The target is a cyclophilin-like fold protein from Furfurilactobacillus.

Target sequence: MLIMLSDTLTGSANQQSSNSNIVVQIGRQRFKATLNDSVAARNLQRKLPMSVKFCNSPGFEEKIADLKQPLRISGMTAGGNPDVGSIAYWSPDQRLVFYWGNVGYYQGIHIIGHFDGNKFRKTVQHLGPKQTVTIRATK

Starting minibinder: MSPEAREIVAAVRAGPNDDFGKRFKEHALEVLDQHGAGQLTVFAVHDLYDLVLKNPDLVTDEQAEVVSRIRKLVAQ

The two are predicted to dock like this:
């Protein structure tokens, strides 16, 4: 009788990154983005994959979608100063925000991530009314 | 009131007077009045932005330009 005791105590010493990679799909295009380690970003990541509908935002240099559930913001600053490519959460109305322009500081905006590179900008700027965007985690 | 703020007020006042236009004027002028008095609140700004974001199909090109100018003015 073969006795084989393979007692492997494998503790993975790998520390997981505090940031996480996501893919934002708009129509047939896919754009990489990085979530930061904020409480709101981690809360969003736990809700992925998700689909959200963006609406027109006349006069704004960002595009906005309603979330079905609020994100946690405990411990985050009261506002933020997004730049081109910022991904943010608007806490008063529970909205996800993609910036294609630079609009300055706004209280109630919580920066939760950023698009990688610049390929997103034209596509985000021209998001149509009620266009569905899919967001998913990557490994 | 700054010259830019005065120009925005004139543009708002020149706008349409339908039901949405009257609401837009009321909210935009409130933001500009509070800003000019050094007493701008996040509530006035939120109310204007929420009006626009919930009624995007009613916003004229001129009103969208007013929104853009107000956002730049109050972000300073």
């Amino acid at each position: 009788m073969l006795i084989m005791l393979s007692d492997t105590l494998t503790g993975s010493a790998n520390q997981q990154s505090s940031n996480s990679n996501i893919v934002v799909q708009i129509g047939r295009q896919r754009f990489k983005a990085t979530l930061n380690d904020s409480v709101a970003a981690r809360n969003l990541q736990r809700k992925l994959p998700m689909s959200v509908k963006f609406c027109n935002s006349p006069g704004f240099e960002e595009k906005i979608a309603d979330l079905k559930q609020p994100l946690r913001i405990s411990g985050m600053t009261a506002g933020g100063n997004p730049d081109v490519g910022s991904i943010a959460y608007w806490s008063p109305d529970q909205r996800l925000v993609f910036y294609w322009g630079n609009v300055g500081y706004y209280q109630g905006i919580h920066i939760i991530g950023h698009f990688d590179g610049n390929k997103f900008r034209k596509t985000v700027q021209h998001l149509g009314p009620k266009q569905t965007v899919t967001i998913r985690a990557t490994k | 009131m700054s010259p830019e703020a005065r120009e925005i007020v004139a543009a708002v006042r020149a706008g349409p007077n339908d039901d949405f236009g009257k609401r837009f004027k009321e909210h935009a002028l409130e933001v500009l009045d509070q800003h000019g008095a050094g007493q701008l609140t996040v509530f006035a700004v939120h109310d204007l932005y929420d009006l626009v974001l919930k009624n995007p199909d009613l916003v004229t090109d001129e009103q969208a330009e007013v929104v853009s100018r107000i956002r730049k003015l109050v972000a300073q």

All structures and effects described here are computed, and none has been confirmed by experiment.

The first variant puts lysine in place of the binder's Pro56 and tyrosine in place of its Val59. Both loop residues rest against target Pro58, and Pro56 also touches target Asn56. The calculation strongly disfavors the pair and finds no reliable binding mode. Larger side chains may fit this loop poorly, and the starting design remains the baseline.

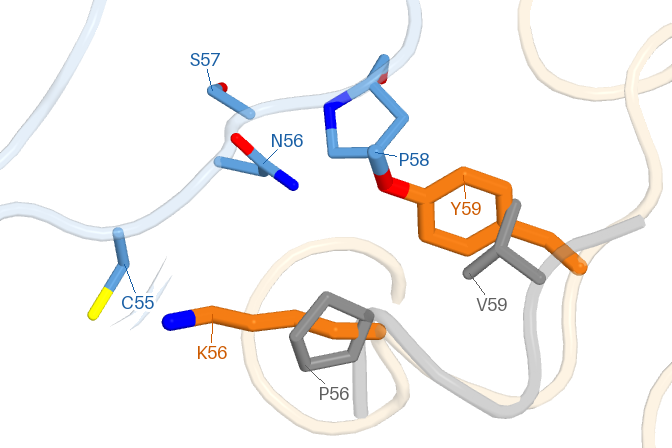
Lysine at 56 and tyrosine at 59 near target Asn56 and Pro58, with old side chains gray, new ones orange and target residues blue. The close-ups each come from a single predicted structure, whose polar contacts are dashed; the text goes by what most predictions agree on, which may be fewer bonds.

On helix 3, arginine goes in place of both His46, which contacts target Trp90 and Asp93, and Leu53, which lies against target Ser57, Phe60 and Ile64. Predicted affinity is higher, and both substitutions enter the baseline.

The binder shifts, and Arg46 only grazes the target. Arg53 packs against target Phe60 and Tyr106, forms a salt bridge with Glu62 and hydrogen-bonds through its backbone to Arg95. Binder Asp50 loses its salt bridge to target Arg95 but escapes the like charge of Asp93 and gains hydrogen bonds to Tyr106. Binder Pro56 now meets target Ile64. Arginine plausibly suits position 53 because its long stem covers aromatic rings while its tip reaches an acid, although neither substitution is tested alone.

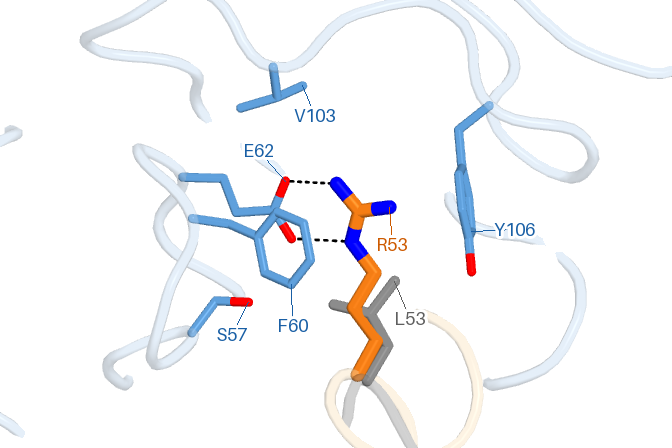
Arginine in place of Leu53, with target Phe60, Glu62 and Tyr106.

The next variant has serine in place of Tyr49, isoleucine in place of Arg53 and histidine in place of Ser68. Tyr49 shares target Phe60 and Tyr106 with Arg53, while Ser68, on helix 4, just brushes target Gly59. A large predicted loss follows, with no dependable complex. Removing both an aromatic ring and a salt bridge is a likely cause.

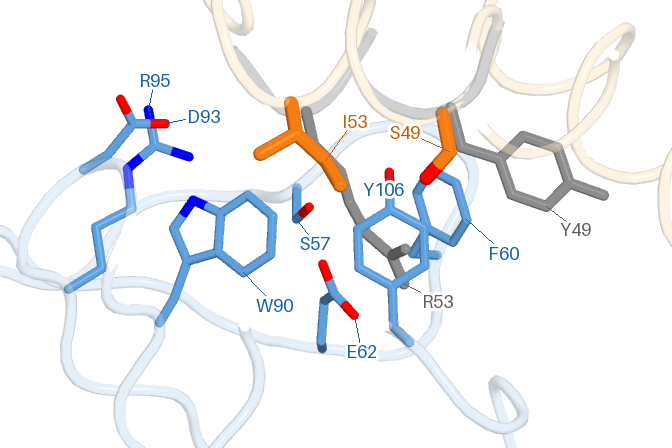
Serine at 49 and isoleucine at 53 near target Phe60, Glu62 and Tyr106.

Methionine in place of Arg53 is paired with valine in place of Arg71. From helix 4, Arg71 lies on target Phe60, forms a salt bridge with Glu61 and hydrogen-bonds to the backbone of Gly59 and Asn102. These substitutions are expected to hurt badly, and the binder's placement becomes uncertain. Neither hydrophobic side chain can pair with the target's adjacent glutamates.

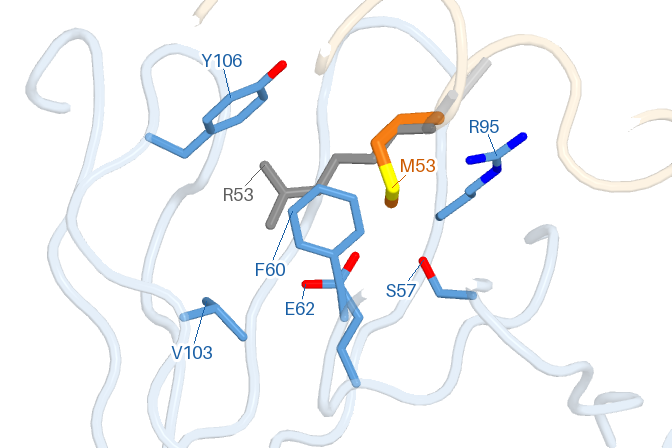
Methionine in place of Arg53, with target Phe60, Glu62 and Tyr106.

Another variant places glutamine at Tyr49, proline at Ala64 and alanine at Ser68. These binder residues meet, respectively, the target's Phe60 and Tyr106, its Pro58 and, faintly, its Gly59. The predicted effect is strongly negative, leaving no trustworthy pose. Glutamine gives up ring packing, and proline may distort helix 4.

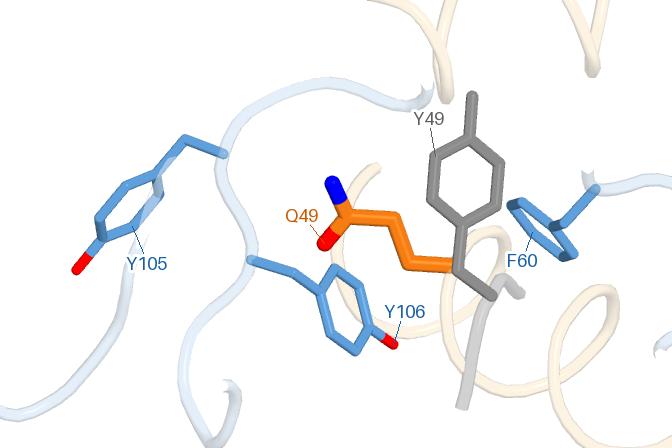
Glutamine in place of Tyr49, with target Phe60 and Tyr106.

Phenylalanine in place of Tyr49 and lysine in place of Arg53 conservatively alter two residues lying on target Phe60 and Tyr106. Predicted affinity is much lower. Yet both keep their contacts, including the salt bridge, and Lys53 adds target Trp90, while binder Val52 slips off target Phe60. The contacts do not account for so large a drop.

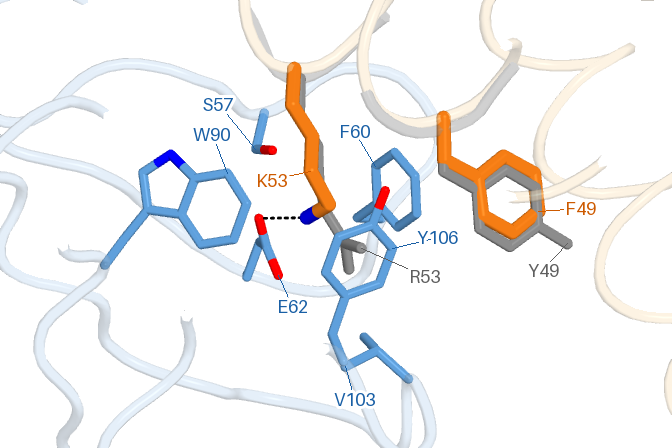
Phenylalanine at 49 and lysine at 53, with target Phe60, Glu62, Trp90 and Tyr106.

Lysine in place of Arg53 returns, now with phenylalanine in place of Pro56 and methionine in place of Arg71. The original residues contact target Glu62, Ile64 and Glu61, respectively. The combination is heavily disfavored by the calculation, which cannot settle on a pose. The missing charge at 71 and a bulky ring in the loop could both contribute.

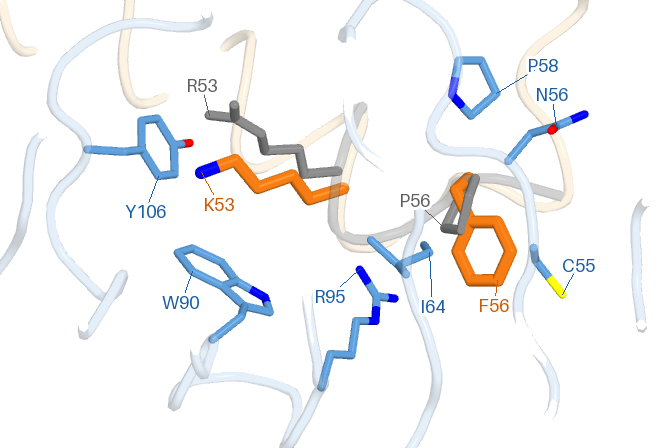
Lysine at 53 and phenylalanine at 56 near target Pro58, Ile64 and Tyr106.

Phenylalanine in place of Leu29, which has no steady target contact on helix 2, accompanies serine in place of Ala64, which touches target Pro58. The result is a large predicted loss. Ser64 keeps that contact and adds a hydrogen bond to the backbone of target Gly59, but binder Val52 leaves target Phe60, and binder Pro56 moves from target Ile64 to Pro58. The new bond may not repay the disturbed packing, or Phe29 may strain the binder's fold.

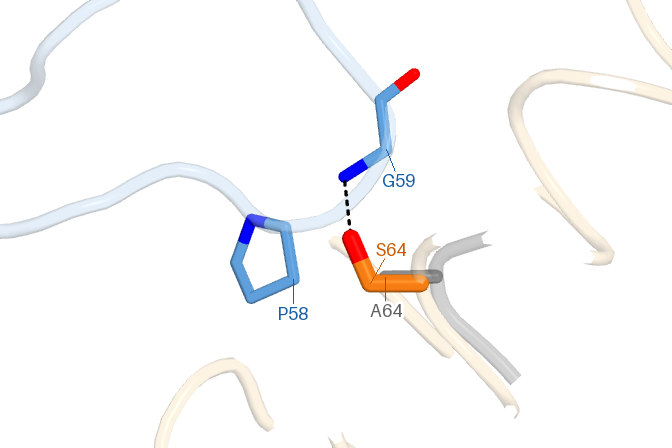
Serine in place of Ala64, with target Pro58 and Gly59.

The following variant has alanine in place of Val9, glutamate in place of Asp19 and serine in place of Pro56. Only the proline steadily touches the target, at Ile64. The predicted effect is sharply negative. Ser56 merely skims target Asn56 and Pro58, suggesting a cost in packing and loop rigidity, though the distant substitutions may also matter.

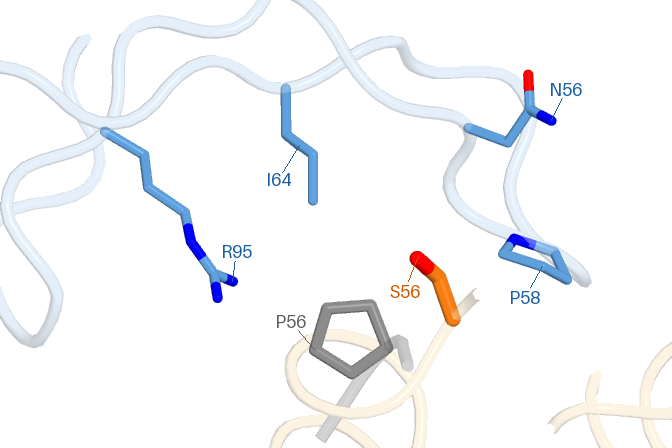
Serine in place of Pro56, with target Asn56, Pro58 and Ile64.

Tyrosine goes in place of Arg53, the partner of target Glu62, and aspartate in place of Lys54, which lightly touches target Asp93 and Arg95. Predicted affinity falls steeply. The binder shifts: Tyr53 packs against target Ser57, Phe60 and Ile64 and hydrogen-bonds to Glu62, while Asp54 forms a salt bridge with target Arg95. Binder Val42 and Val45 gain contacts, but Asp50 loses its hydrogen bonds to target Tyr106, and Pro56 leaves target Ile64. The new interactions apparently fall short of those they displace.

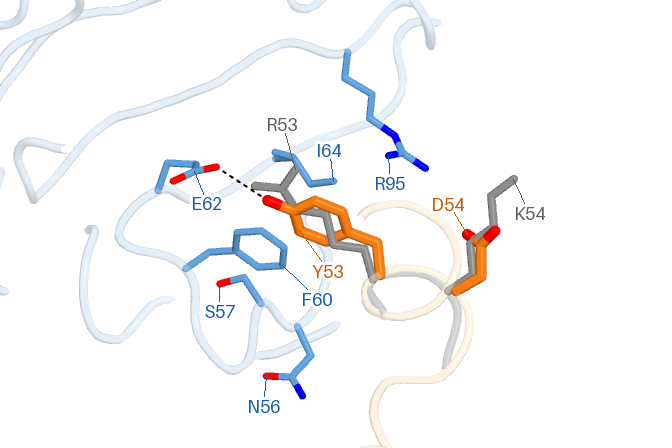
Tyrosine at 53 and aspartate at 54, with target Phe60, Glu62, Ile64 and Arg95.

Next come tyrosine in place of Asp50, which hydrogen-bonds to target Tyr106, and threonine in place of Val52, which rests on target Phe60. The pair is expected to hurt greatly and gives no credible pose. A large ring may crowd a close polar contact, while threonine brings a hydroxyl to a hydrophobic one.

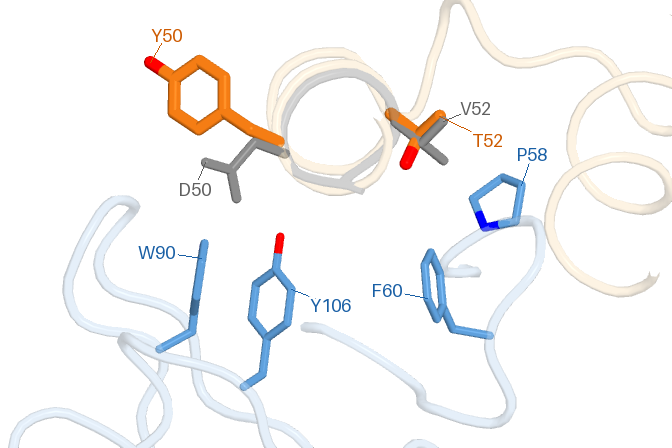
Tyrosine at 50 and threonine at 52 near target Phe60 and Tyr106.

Three charges on helix 3 are neutralized by glutamine in place of Arg46 and Arg53 and asparagine in place of Asp50. Arg46 grazes target Tyr106 and Gln107, while Asp50 and Arg53 bond to target Tyr106 and Glu62, respectively. The calculation strongly disfavors this variant and cannot place it reliably. Amides can form hydrogen bonds, but cannot replace a salt bridge.

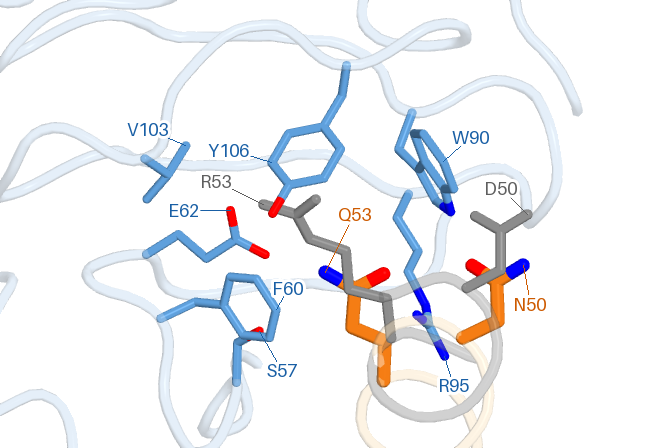
Asparagine at 50 and glutamine at 53, with target Glu62, Arg95 and Tyr106.

Alanine in place of Gly36, lysine in place of Leu58 and alanine in place of Ser68 involve little contact: only Ser68 brushes the target, at Gly59. The predicted effect is positive, and all three join the baseline. The contacts are essentially unchanged and offer no explanation. Alanine favors helices more than glycine or serine does, so the binder's fold may be steadier.

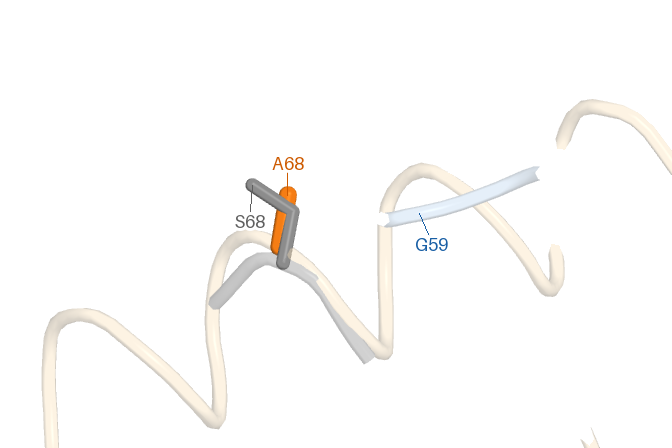
Alanine in place of Ser68, beside target Gly59.

On this baseline, asparagine goes in place of Asp50, glutamine in place of Ala68 and glutamate in place of Arg71. The old residues meet target Tyr106, Gly59 and Glu61, respectively, with Ala68 making only faint contact. Predicted affinity is far lower, and the pose is unresolved. An acid at 71 would probably repel target Glu61.

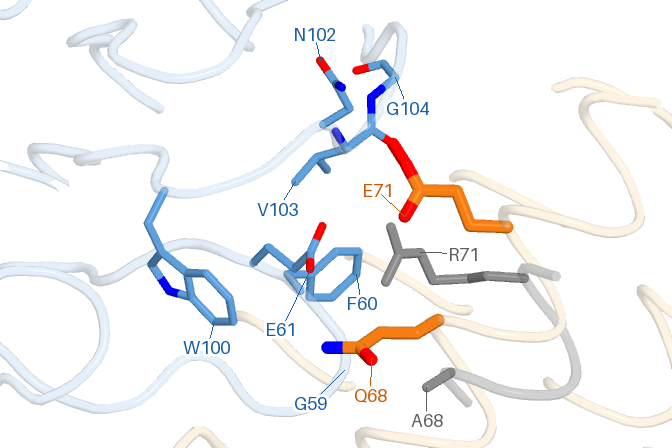
Glutamine at 68 and glutamate at 71, with target Gly59, Glu61 and Asn102.

Valine in place of Ala64, beside target Pro58, is combined with tyrosine in place of Arg71, the partner of target Glu61. This brings a large predicted loss and no convincing complex. Tyrosine lacks arginine's charge and multiple hydrogen-bond donors, and branched valine may be awkward in the helix.

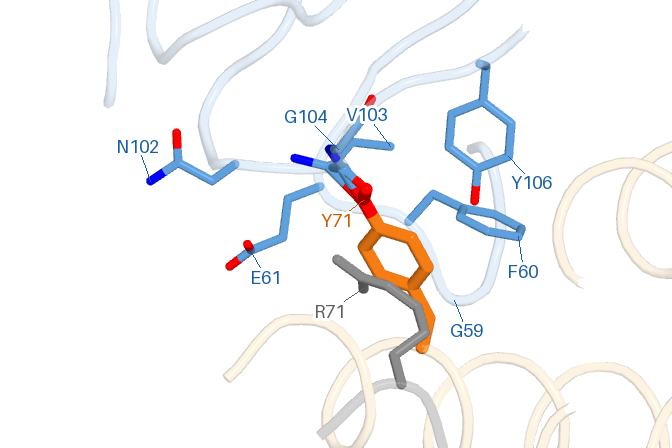
Tyrosine in place of Arg71, with target Gly59, Phe60, Glu61 and Asn102.

A further variant has alanine in place of Pro56, glutamate in place of Ala64 and histidine in place of Arg71, whose partners include target Ile64, Pro58 and Glu61, respectively. These are expected to hurt severely, and no reliable pose emerges. Histidine is shorter than arginine and mostly neutral, while glutamate puts charge at a nonpolar contact.

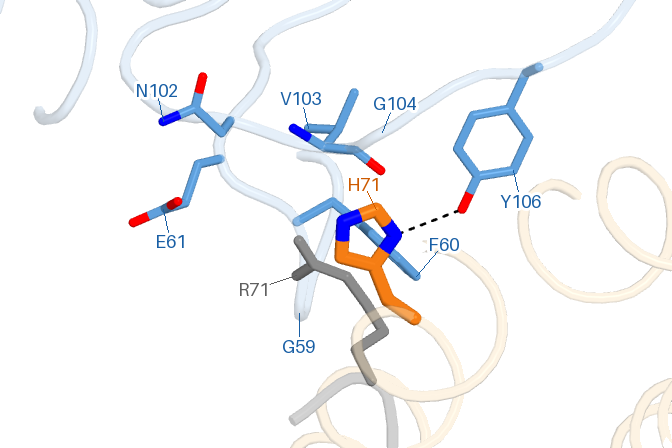
Histidine in place of Arg71, with target Gly59, Glu61 and Asn102.

Arginine in place of Gln39, in a loop, and glutamate in place of Phe43, on helix 3, alter residues without steady target contacts. The calculation favors the pair, which is carried into the baseline. Neither new residue engages the target steadily, so the benefit is presumably indirect, perhaps from a more polar surface or charge pairing within the binder.

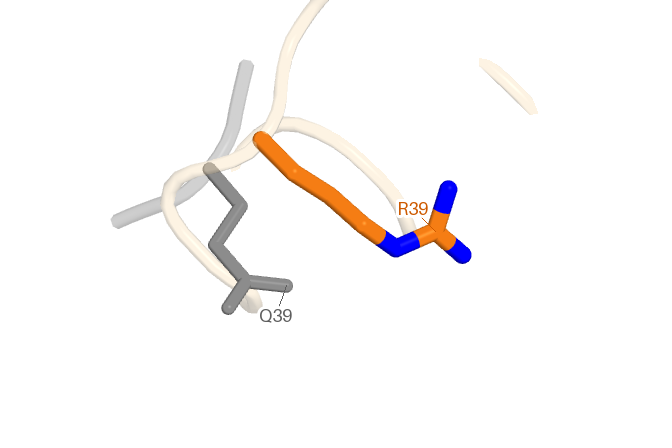
Arginine in place of Gln39, with no target residue close enough to be drawn.

Serine is then put in place of both Pro56, on target Ile64, and Ala64, on target Pro58. The predicted effect is strongly negative, with no well-defined complex. As in earlier variants carrying either serine, a hydroxyl may be a poor exchange for nonpolar packing.

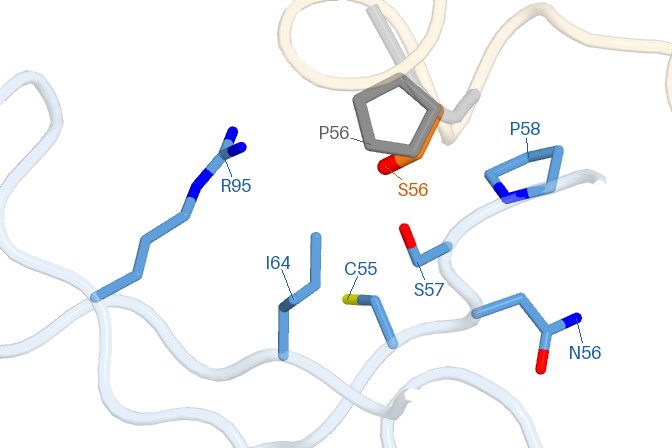
Serine in place of Pro56, near target Asn56, Pro58 and Ile64.

Leucine in place of Arg53 comes with methionine in place of Lys54 and serine in place of Ala64. In the current baseline, both basic residues touch target Trp90, Arg53 retains its other partners, and Ala64 meets target Pro58. Predicted affinity is much lower, and the binder's position is uncertain. Leucine gave a pose in the starting design, so the lost salt bridge probably acts together with the other changes.

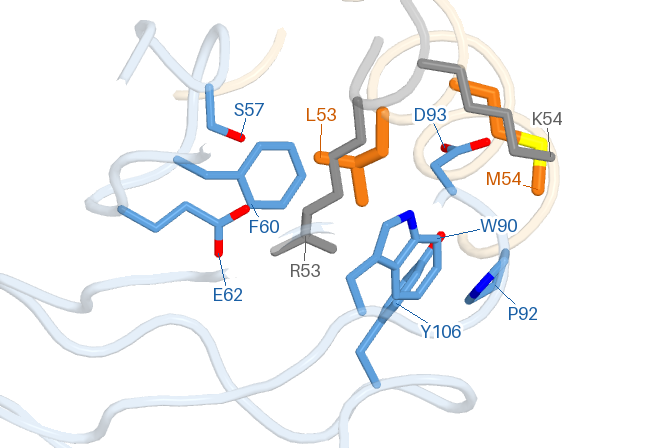
Leucine at 53 and methionine at 54 near target Phe60, Glu62 and Trp90.

The best design carries Ala36, Arg39, Glu43, Arg46, Arg53, Lys58 and Ala68. It is strongly favored over the start by the calculation, and its interface is predicted with confidence.

Final sequence: MSPEAREIVAAVRAGPNDDFGKRFKEHALEVLDQHAAGRLTVEAVRDLYDLVRKNPDKVTDEQAEVVARIRKLVAQ

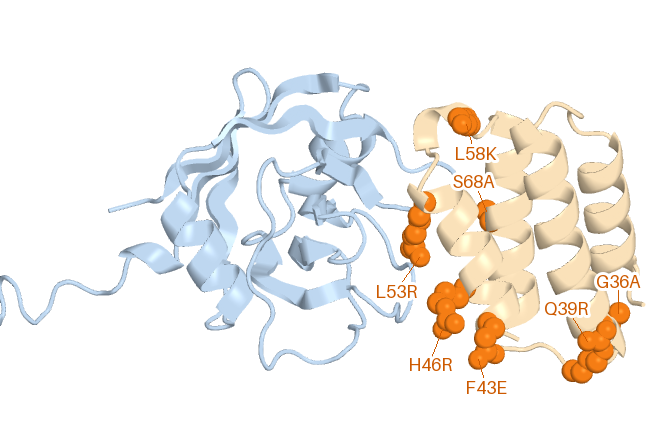
The final complex, with the target pale blue, the binder pale orange and side chains that differ from the start as orange spheres.

The predictions favor a binder that covers the target's Phe60 and Tyr106 and pairs with its two nearby glutamates. Arginine is preferred at binder positions 53 and 71, each lying on target Phe60 while reaching Glu62 or Glu61, respectively. Tyr49 supplies aromatic packing, and Asp50 hydrogen-bonds to target Tyr106. At the edge, binder Arg46 hydrogen-bonds to target Gln107, and binder Lys54 rests on target Trp90. Compact nonpolar residues at binder positions 52, 56, 59, 64 and 67 fit against the target's Pro58, Gly59, Phe60 and Ile64.

The calculations argue against removing or reversing the charges at 53 and 71, or bringing bulky or polar groups into the small nonpolar contacts. Even conservative substitutions at the center are disfavored, whereas some changes outside the main contacts are expected to help. Because every variant combines substitutions, these preferences for individual positions remain inferences.